# Tuning a helical minibinder against a Bacillota deaminase

The site on this 2-iminobutanoate/2-iminopropanoate deaminase from Bacillota poses a mixed chemical problem. Negatively charged glutamates and exposed loop backbone need polar partners to replace the water they lose on burial, while a phenylalanine and several small side chains offer surface to pack against.

Target sequence: MKFISIEGAKPNPGHYSPAVQKGNLLFISGQLPVNPFTGEGVQGDITEQTNQVLENLSTILEAAGAKKDDVMKVTVFISDIELWGTVNSIYSQYFGEHKPARSVVPTNELHYGFKIELEAIAFIDDVKED

Starting 90-residue minibinder: LDAALREVARDGGGFRRAVRRAFPPEDRDAVDRFMDTVEAAARGDSVDRAEVVAQYRALPRAPATPESRRRMSELRRLYFALIRLIRRRQ

Co-folded model of the target and the binder:
């Protein structure tokens, strides 16, 4: 089992890894709109927060040697169902022709008052053993 | 991986110019420093891990436009290519 770290990111104070890999499977922890290299949260609107969450997803994929097209499942947590139209527009542009299995979960409060959190599972065809 | 680094170096500076244009003048020194390291690695020069990390951290983090976001994605790919290269040599 491999605990993925993001080289050069600020230390994570919580008891979790950005992602965990076992064999071909990559489990990506829920991403809040916090820049991992600065530690700063994005306090702007849902568009800004969604862009940051997807940037975090891409960063973790790169750190793990995975690609966007390797993502099989996405779960999106939103603080209000009325946000989904905007989130979905950005999400759809991000993935393009790639359509992972997806759940959308409206919640009330997310950590630190953020509007979106996203977790994912990827499958990596070309796995390198350590 | 090495092919991606070599392609940037063979581009005759076109990639660097395109990336520099996507950012305001105050950010261009950071972009140039990072690109110097990318090009050195592509030539086969040894590159220092701490320096690569510091240079990547210094890059702009809040790109305002779709173009600057695309260019940051390309720089991210190069950063992790450099990290993988360094790890293979340890």
């Amino acid at each position: 089992m491999k605990f993925i770290s993001i080289e050069g990111a600020k230390p994570n104070p919580g008891h979790y890894s950005p992602a965990v890999q076992k064999g071909n499977l990559l489990f990506i922890s829920g991403q809040l709109p916090v820049n991992p290299f600065t530690g700063e949260g994005v306090q702007g609107d849902i568009t800004e927060q969604t862009n940051q969450v997807l940037e975090n997803l891409s960063t973790i994929l790169e750190a793990a040697g995975a690609k966007k097209d390797d993502v099989m499942k996405v779960t999106v947590f939103i603080s209000d169902i009325e946000l989904w139209g905007t989130v979905n527009s950005i999400y759809s542009q991000y993935f393009g022709e790639h359509k992972p299995a997806r759940s959308v979960v409206p919640t009330n409060e997310l950590h630190y008052g953020f509007k979106i959190e996203l977790e994912a599972i990827a499958f990596i065809d070309d796995v390198k053993e350590d | 991986l090495d092919a991606a680094l070599r392609e940037v170096a063979r581009d005759g500076g076109g990639f660097r110019r395109a990336v520099r244009r996507a950012f305001p003048p105050e950010d261009r020194d950071a972009v140039d420093r990072f690109m110097d390291t990318v090009e050195a690695a592509a030539r086969g020069d040894s590159v220092d891990r701490a320096e690569v990390v510091a240079q990547y951290r210094a890059l702009p983090r809040a790109p305002a436009t779709p173009e600057s976001r695309r260019r940051m994605s390309e720089l991210r790919r190069l950063y992790f290519a450099l990290i993988r290269l360094i790890r293979r040599r340890q």

The structures and outcomes described here are all computed, and none has been measured. Each round makes swaps in the baseline, the best design up to that point. Residues of the deaminase are labelled "target", and all others belong to the binder.

## Round 1: Arg57Asn and Arg61Phe

In helix 4, Arg57 hydrogen bonds to the backbone of target Gly8, and Arg61 lies against target Phe37 and Thr38. Swapping them for asparagine and phenylalanine is expected to hurt, so the starting design remains the baseline. The model cannot place the variant reliably, which leaves the cause open.

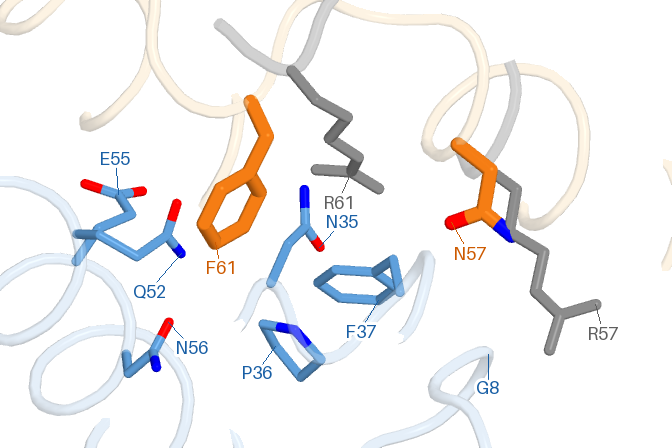
Arg57Asn and Arg61Phe near target Gly8 and Phe37, with old side chains gray, new ones orange and target residues blue. Only one of the repeated predictions is pictured each time, with dashes for its possible hydrogen bonds; some don't hold up in repeat predictions, and the text doesn't count them.

## Round 2: Phe80Tyr and Arg84Ile

In helix 5, Phe80 covers target Thr59, Glu62 and Ala63, while Arg84 forms a salt bridge with that glutamate. These swaps are expected to reduce affinity sharply. No dependable pose emerges, but removing a charge partner and pushing a hydroxyl into a packed patch could each be costly.

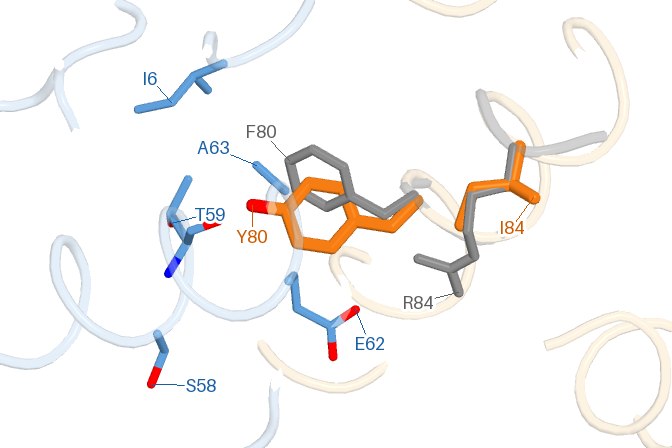
Phe80Tyr and Arg84Ile, overlaid on the baseline pose near target Thr59, Glu62 and Ala63.

## Round 3: Arg57Asn and Arg61Leu

Asparagine again replaces the arginine at target Gly8, and leucine replaces the one beside target Phe37 and Thr38. By the model, this variant is less likely to bind. Its placement is uncertain, and because round 1 shares Arg57Asn, neither result isolates position 61.

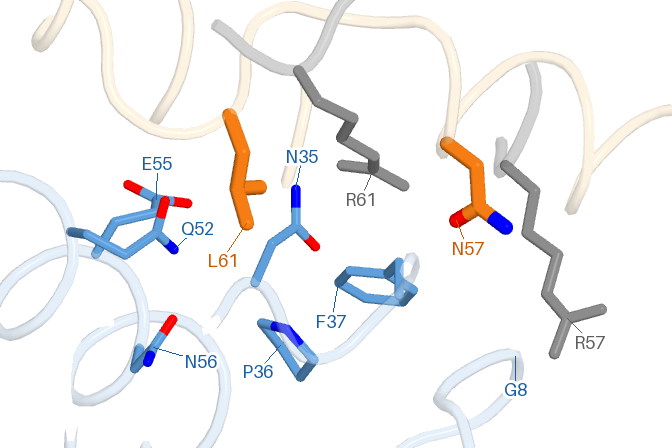
Arg57Asn and Arg61Leu near target Gly8, Asn35 and Phe37.

## Round 4: Arg49Tyr, Arg69His and Arg76Tyr

Arg49 pairs with target Glu7, and Arg69 grazes target Asn51. Arg76 bridges to target Glu55 while resting on target Ser58 and Thr59. The swaps are expected to hurt badly. The new contacts are unresolved, though losing positive charge opposite an acidic surface is a plausible cause.

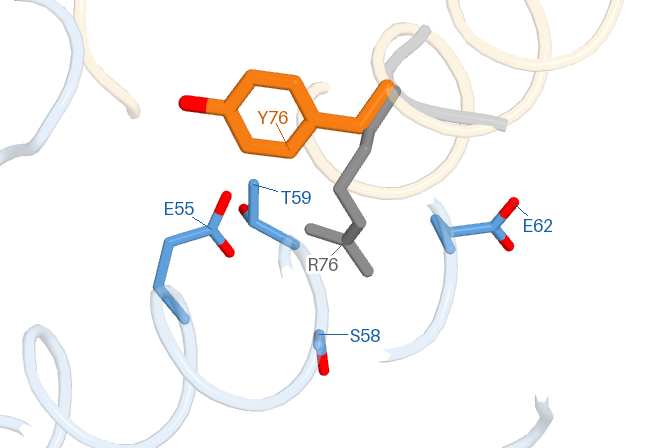
Arg76Tyr, overlaid on the baseline pose near target Glu55, Ser58 and Thr59.

## Round 5: Arg49Trp, Arg69Lys and Phe80Val

These swaps alter Arg49's salt bridge to target Glu7, Arg69's glancing contact with target Asn51, and Phe80's packing around target Thr59. Predicted affinity falls steeply, and the binder finds no clear position. Lysine preserves charge, so the uncharged tryptophan and small valine are the likelier causes.

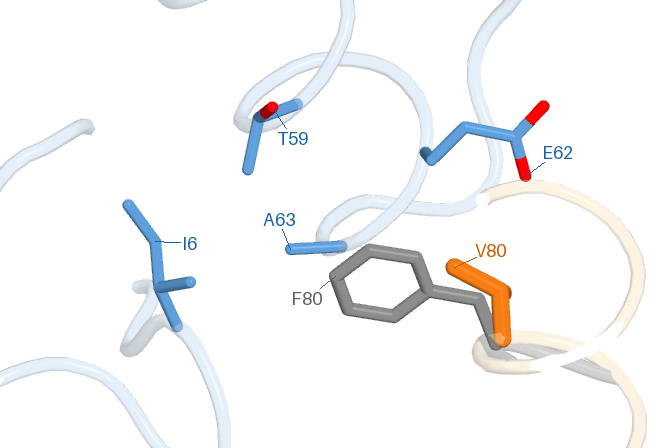
Phe80Val, overlaid on the baseline pose near target Thr59, Glu62 and Ala63.

## Round 6: Tyr79Phe and Arg87Tyr

Both original residues engage target Glu7, Tyr79 through packing and a backbone hydrogen bond, and Arg87 through a salt bridge. Replacing them is expected to reduce affinity. The geometry is uncertain, but phenylalanine lacks the hydroxyl and tyrosine the charge, which probably loosens the hold on this loop.

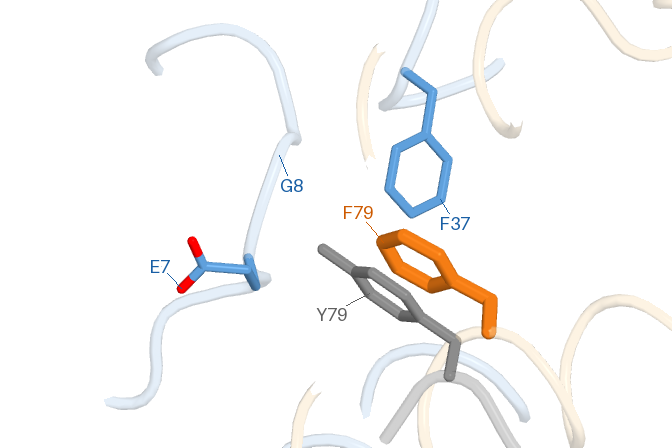
Tyr79Phe near target Glu7, Gly8 and Phe37.

## Round 7: Tyr56Gln, Arg61Leu and Arg87Leu

Tyr56 and Arg61 both lean on target Phe37, and Arg87 pairs with target Glu7. The model finds this variant much less likely to bind and gives it no trustworthy pose. Giving up an aromatic ring along with a charge may weaken contact with both target loops.

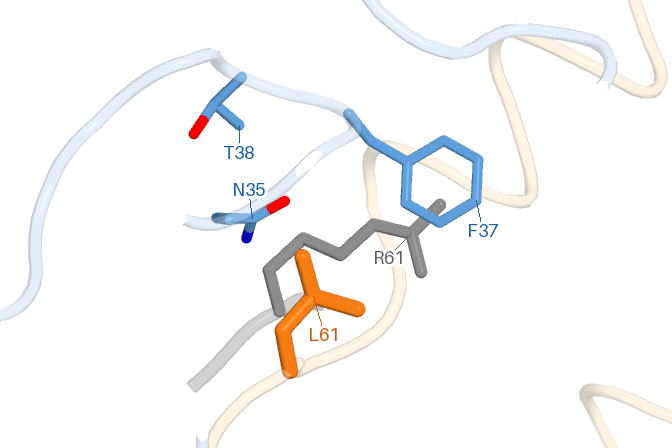
Arg61Leu near target Asn35, Phe37 and Thr38.

## Round 8: Arg49Met, Arg84Ile and Arg87Gln

Arg49 and Arg87 form salt bridges with target Glu7, as Arg84 does with target Glu62. Neutral replacements are expected to hurt severely. Their contacts cannot be assigned, but none can form an ion pair, which suggests that charge matching matters here.

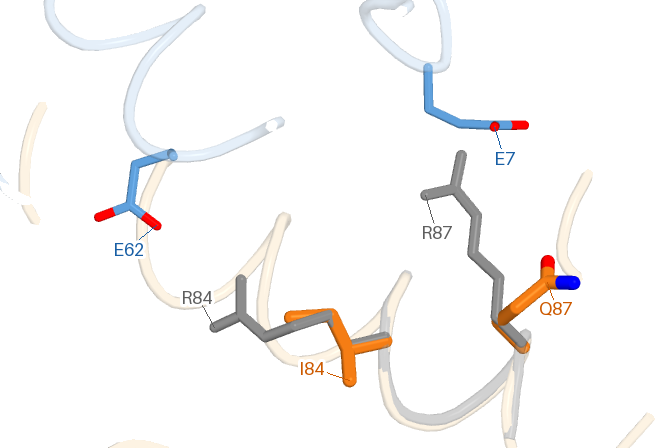
Arg84Ile and Arg87Gln, overlaid on the baseline pose near target Glu7 and Glu62.

## Round 9: Tyr56Val and Tyr79Asp

Tyr56 sits against target Phe37, and Tyr79 hydrogen bonds to the backbone of target Glu7. A large loss of affinity is predicted, with no settled binding mode. Valine may be too short to reach the ring, and aspartate may repel the glutamate.

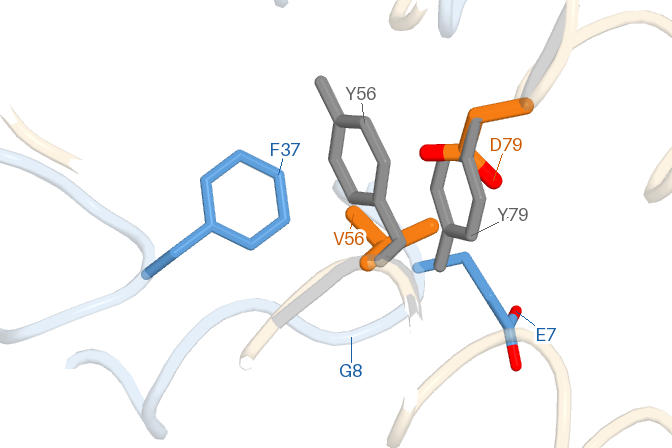
Tyr56Val and Tyr79Asp, overlaid on the baseline pose near target Glu7 and Phe37.

## Round 10: Ile83Arg and Arg87Tyr

Ile83 presses against target Glu7, and Arg87 pairs with its charge, so these swaps shift an arginine back by one helical turn. Binding becomes far less likely, by the model. The pose is unreliable, but the result suggests that a nearby positive charge alone is not enough.

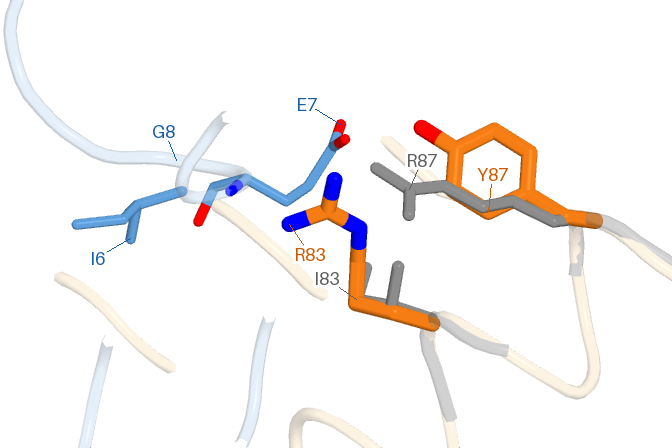
Ile83Arg and Arg87Tyr, overlaid on the baseline pose near target Ile6, Glu7 and Gly8.

## Round 11: Val53Ala, Arg57His and Phe80Met

Val53 only brushes target Glu7 and Gly8, Arg57 bonds to that glycine's backbone, and Phe80 covers target Thr59, Glu62 and Ala63. Together the swaps are expected to reduce affinity greatly. Shorter reach and the loss of a flat ring could contribute, though no firm structure supports either explanation.

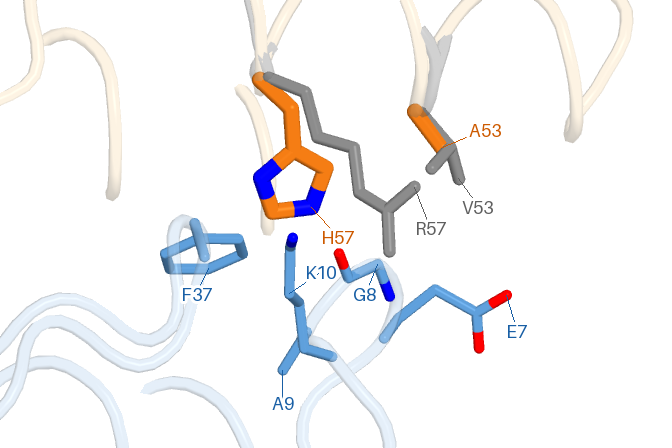
Val53Ala and Arg57His, overlaid on the baseline pose near target Glu7, Gly8 and Lys10.

## Round 12: Pro24Arg, Val53Ile and Pro60His

Neither Pro24, in a loop, nor Pro60, in helix 4, touches the target consistently, and Val53 just reaches target Glu7 and Gly8. These swaps are expected to enhance affinity greatly, and all carry into the new baseline.

Ile53 now rests on target Gly8. His60 hydrogen bonds to target Asn35 and packs against both it and target Phe37, while Arg24 makes no lasting contact. Elsewhere, Arg57 gains packing with target Lys10 and Phe37, and Arg69 with target Asn51. Isoleucine probably fills space left by the glycine, and histidine offers a polar ring suited to an amide beside an aromatic group. Removing proline may also favor the helix, but no single swap can be credited.

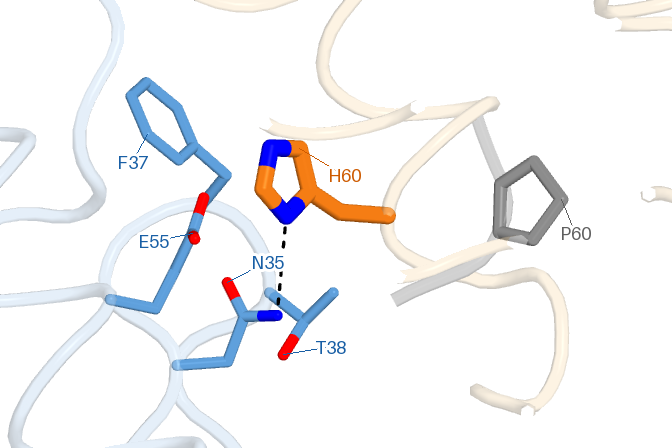
Pro60His near target Asn35 and Phe37, with the old binder overlaid on the new pose.

## Round 13: Arg69Glu and Tyr79Phe

In the new baseline, Arg69 lies against target Asn51, and Tyr79 bonds to the backbone of target Glu7 while touching target Phe37. The swaps are expected to hurt and are dropped. Phe79 keeps the ring contact without the hydrogen bond, and Glu69 scarcely meets target Asn51. The missing hydroxyl, the added negative charge or both may be responsible.

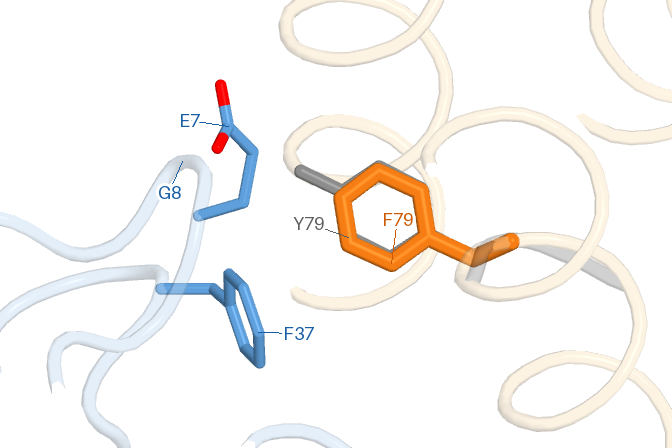
Tyr79Phe beside target Glu7, Gly8 and Phe37.

## Round 14: Arg49Asp, Arg57Asn and Met72Tyr

Arg49 pairs with target Glu7, and Met72 skims target Glu55. Arg57 bonds to target Gly8 and lies along target Phe37 and the like-charged target Lys10. The variant is less likely to bind, by the model.

Asp49 has no stable partner, Asn57 retains target Gly8 and Phe37, and Tyr72 packs against target Glu55. The lost salt bridge plausibly outweighs the added packing and any relief of repulsion.

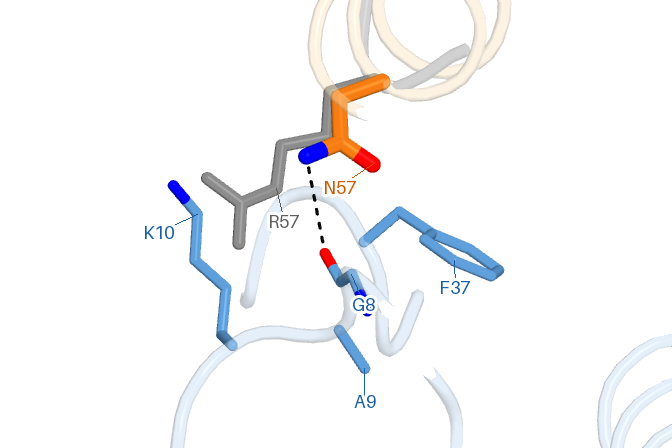
Arg57Asn near target Gly8, Lys10 and Phe37.

## Round 15: Arg57Lys and Arg76Tyr

Arg57 spans target Gly8, Lys10 and Phe37, while Arg76 bridges to target Glu55 and covers target Ser58 and Thr59. This pair of swaps is expected to reduce affinity sharply.

Lys57 keeps the backbone bond and the ring contact. Tyr76 hydrogen bonds to target Glu55 and touches target Ser58 but leaves target Thr59, and Arg69 takes over the salt bridge. Lost packing may matter, although such modest changes do not fully explain so large a drop.

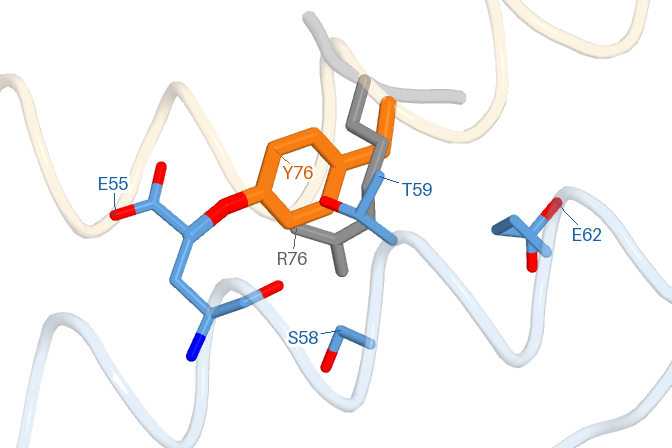
Arg76Tyr near target Glu55, Ser58 and Thr59.

## Round 16: Arg76Leu, Tyr79Met and Phe80His

Arg76 pairs with target Glu55, Tyr79 bonds to the backbone of target Glu7, and Phe80 sits over target Thr59, Glu62 and Ala63. The model makes the variant much less likely to bind.

Leu76 packs against target Thr59 and Glu62, and Met79 against target Glu7. His80 hydrogen bonds to target Glu62 but no longer covers target Thr59. Arg57 and His60 also lose packing, so trading away polar anchors in helix 5 may unsettle helix 4 as well.

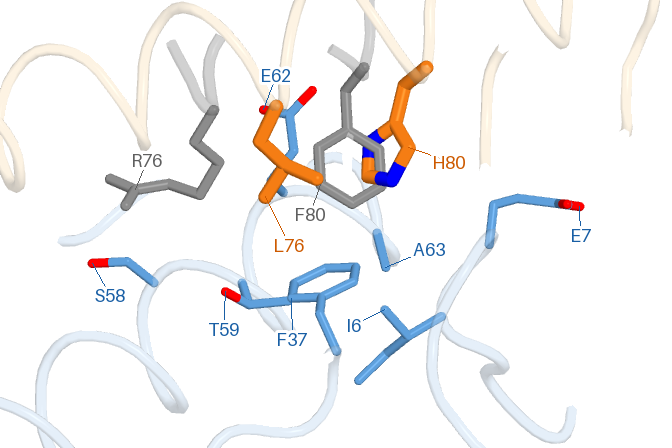
Arg76Leu and Phe80His near target Thr59, Glu62 and Ala63.

## Round 17: Arg57Asn and Tyr79Gln

Arg57 and Tyr79 hydrogen bond to the backbone at target Gly8 and Glu7, respectively, and both touch target Phe37. The amide replacements are expected to hurt greatly.

The backbone bonds survive, but neither new residue packs against target Phe37, and His60 loses packing with target Asn35. Arg76 gains polar contacts with target Thr59 and Glu62, and Arg77 meets that glutamate. These gains apparently cannot replace the packing around the target's ring.

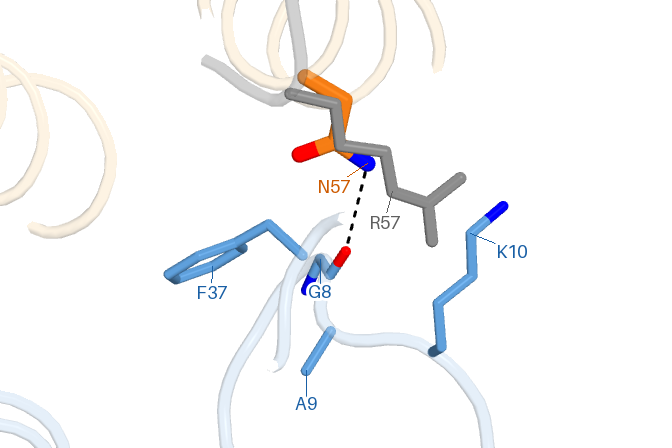
Arg57Asn beside target Gly8, Lys10 and Phe37.

## Round 18: Tyr56Phe and His60Lys

Tyr56 and His60 flank target Phe37, and His60 also packs against and hydrogen bonds to target Asn35. Affinity is expected to fall, so the round 12 design remains the baseline.

Both new residues still touch target Phe37. Lys60 gains a salt bridge to target Glu55, but holds target Asn35 only through a backbone hydrogen bond. Histidine may fit the asparagine better, though the lost hydroxyl at position 56 could also contribute.

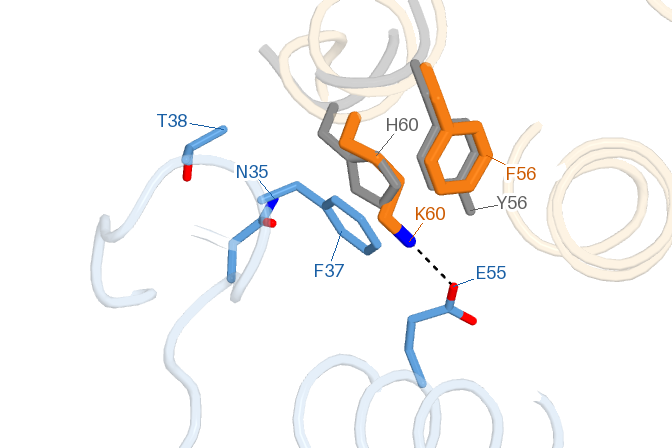
Tyr56Phe and His60Lys near target Asn35, Phe37 and Glu55.

## Round 19: Ala64Arg and Ser68Val

Ala64, in a loop, and Ser68, in helix 5, have no persistent contact with the target. The swaps are expected to help, and both join the baseline.

Arg64 forms a salt bridge with target Glu55 as Arg76 gives up its own, while Val68 still has no regular partner. The loop may offer a better approach to this glutamate, but an exchange of partners does not clearly explain the gain, and valine may act indirectly.

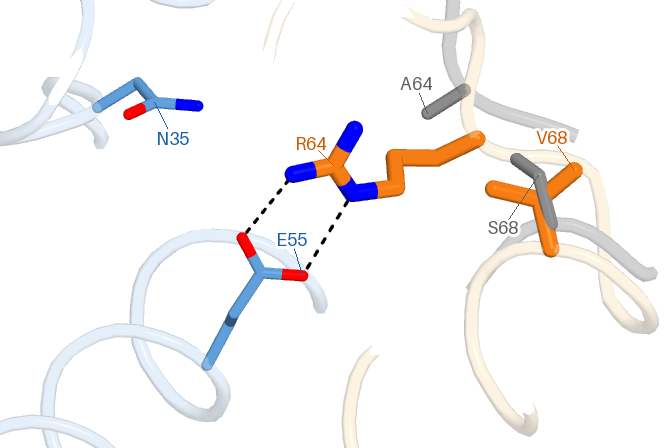
Ala64Arg and Ser68Val near target Asn35 and Glu55.

## What this target wants from a binder

The round 19 design is the best overall and is much more likely to bind than the start, by the model. It carries Pro24Arg, Val53Ile, Pro60His, Ala64Arg and Ser68Val, and its interface is predicted with confidence.

Final sequence: LDAALREVARDGGGFRRAVRRAFRPEDRDAVDRFMDTVEAAARGDSVDRAEVIAQYRALHRAPRTPEVRRRMSELRRLYFALIRLIRRRQ

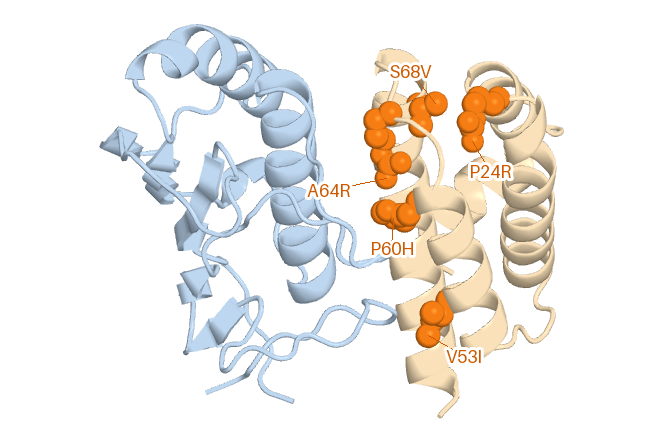
The whole final complex, with the target pale blue, the binder pale orange and side chains that differ from the start as orange spheres.

The predictions favor long, positive side chains opposite the glutamates: Arg49 and Arg87 at target Glu7, Arg84 at target Glu62, and Arg64 at target Glu55. They also favor side chains that combine a hydrogen bond with packing. Arg57 and Tyr79 reach target loop backbone, His60 reaches target Asn35, and together with Tyr56 they surround target Phe37. Nonpolar Ile53 and Ile83 fit against target Gly8 and Glu7, while the ring of Phe80 and the long chains of Arg69 and Arg76 cover the target helix.

The predictions disfavor neutralizing or reversing the interface arginines, shrinking the aromatic residues, and keeping a hydrogen bond at the expense of the packing around it. Because every round combines swaps, these preferences for individual positions remain inferences. The computed gains come from keeping the established contacts while changing positions that touch the target little or not at all.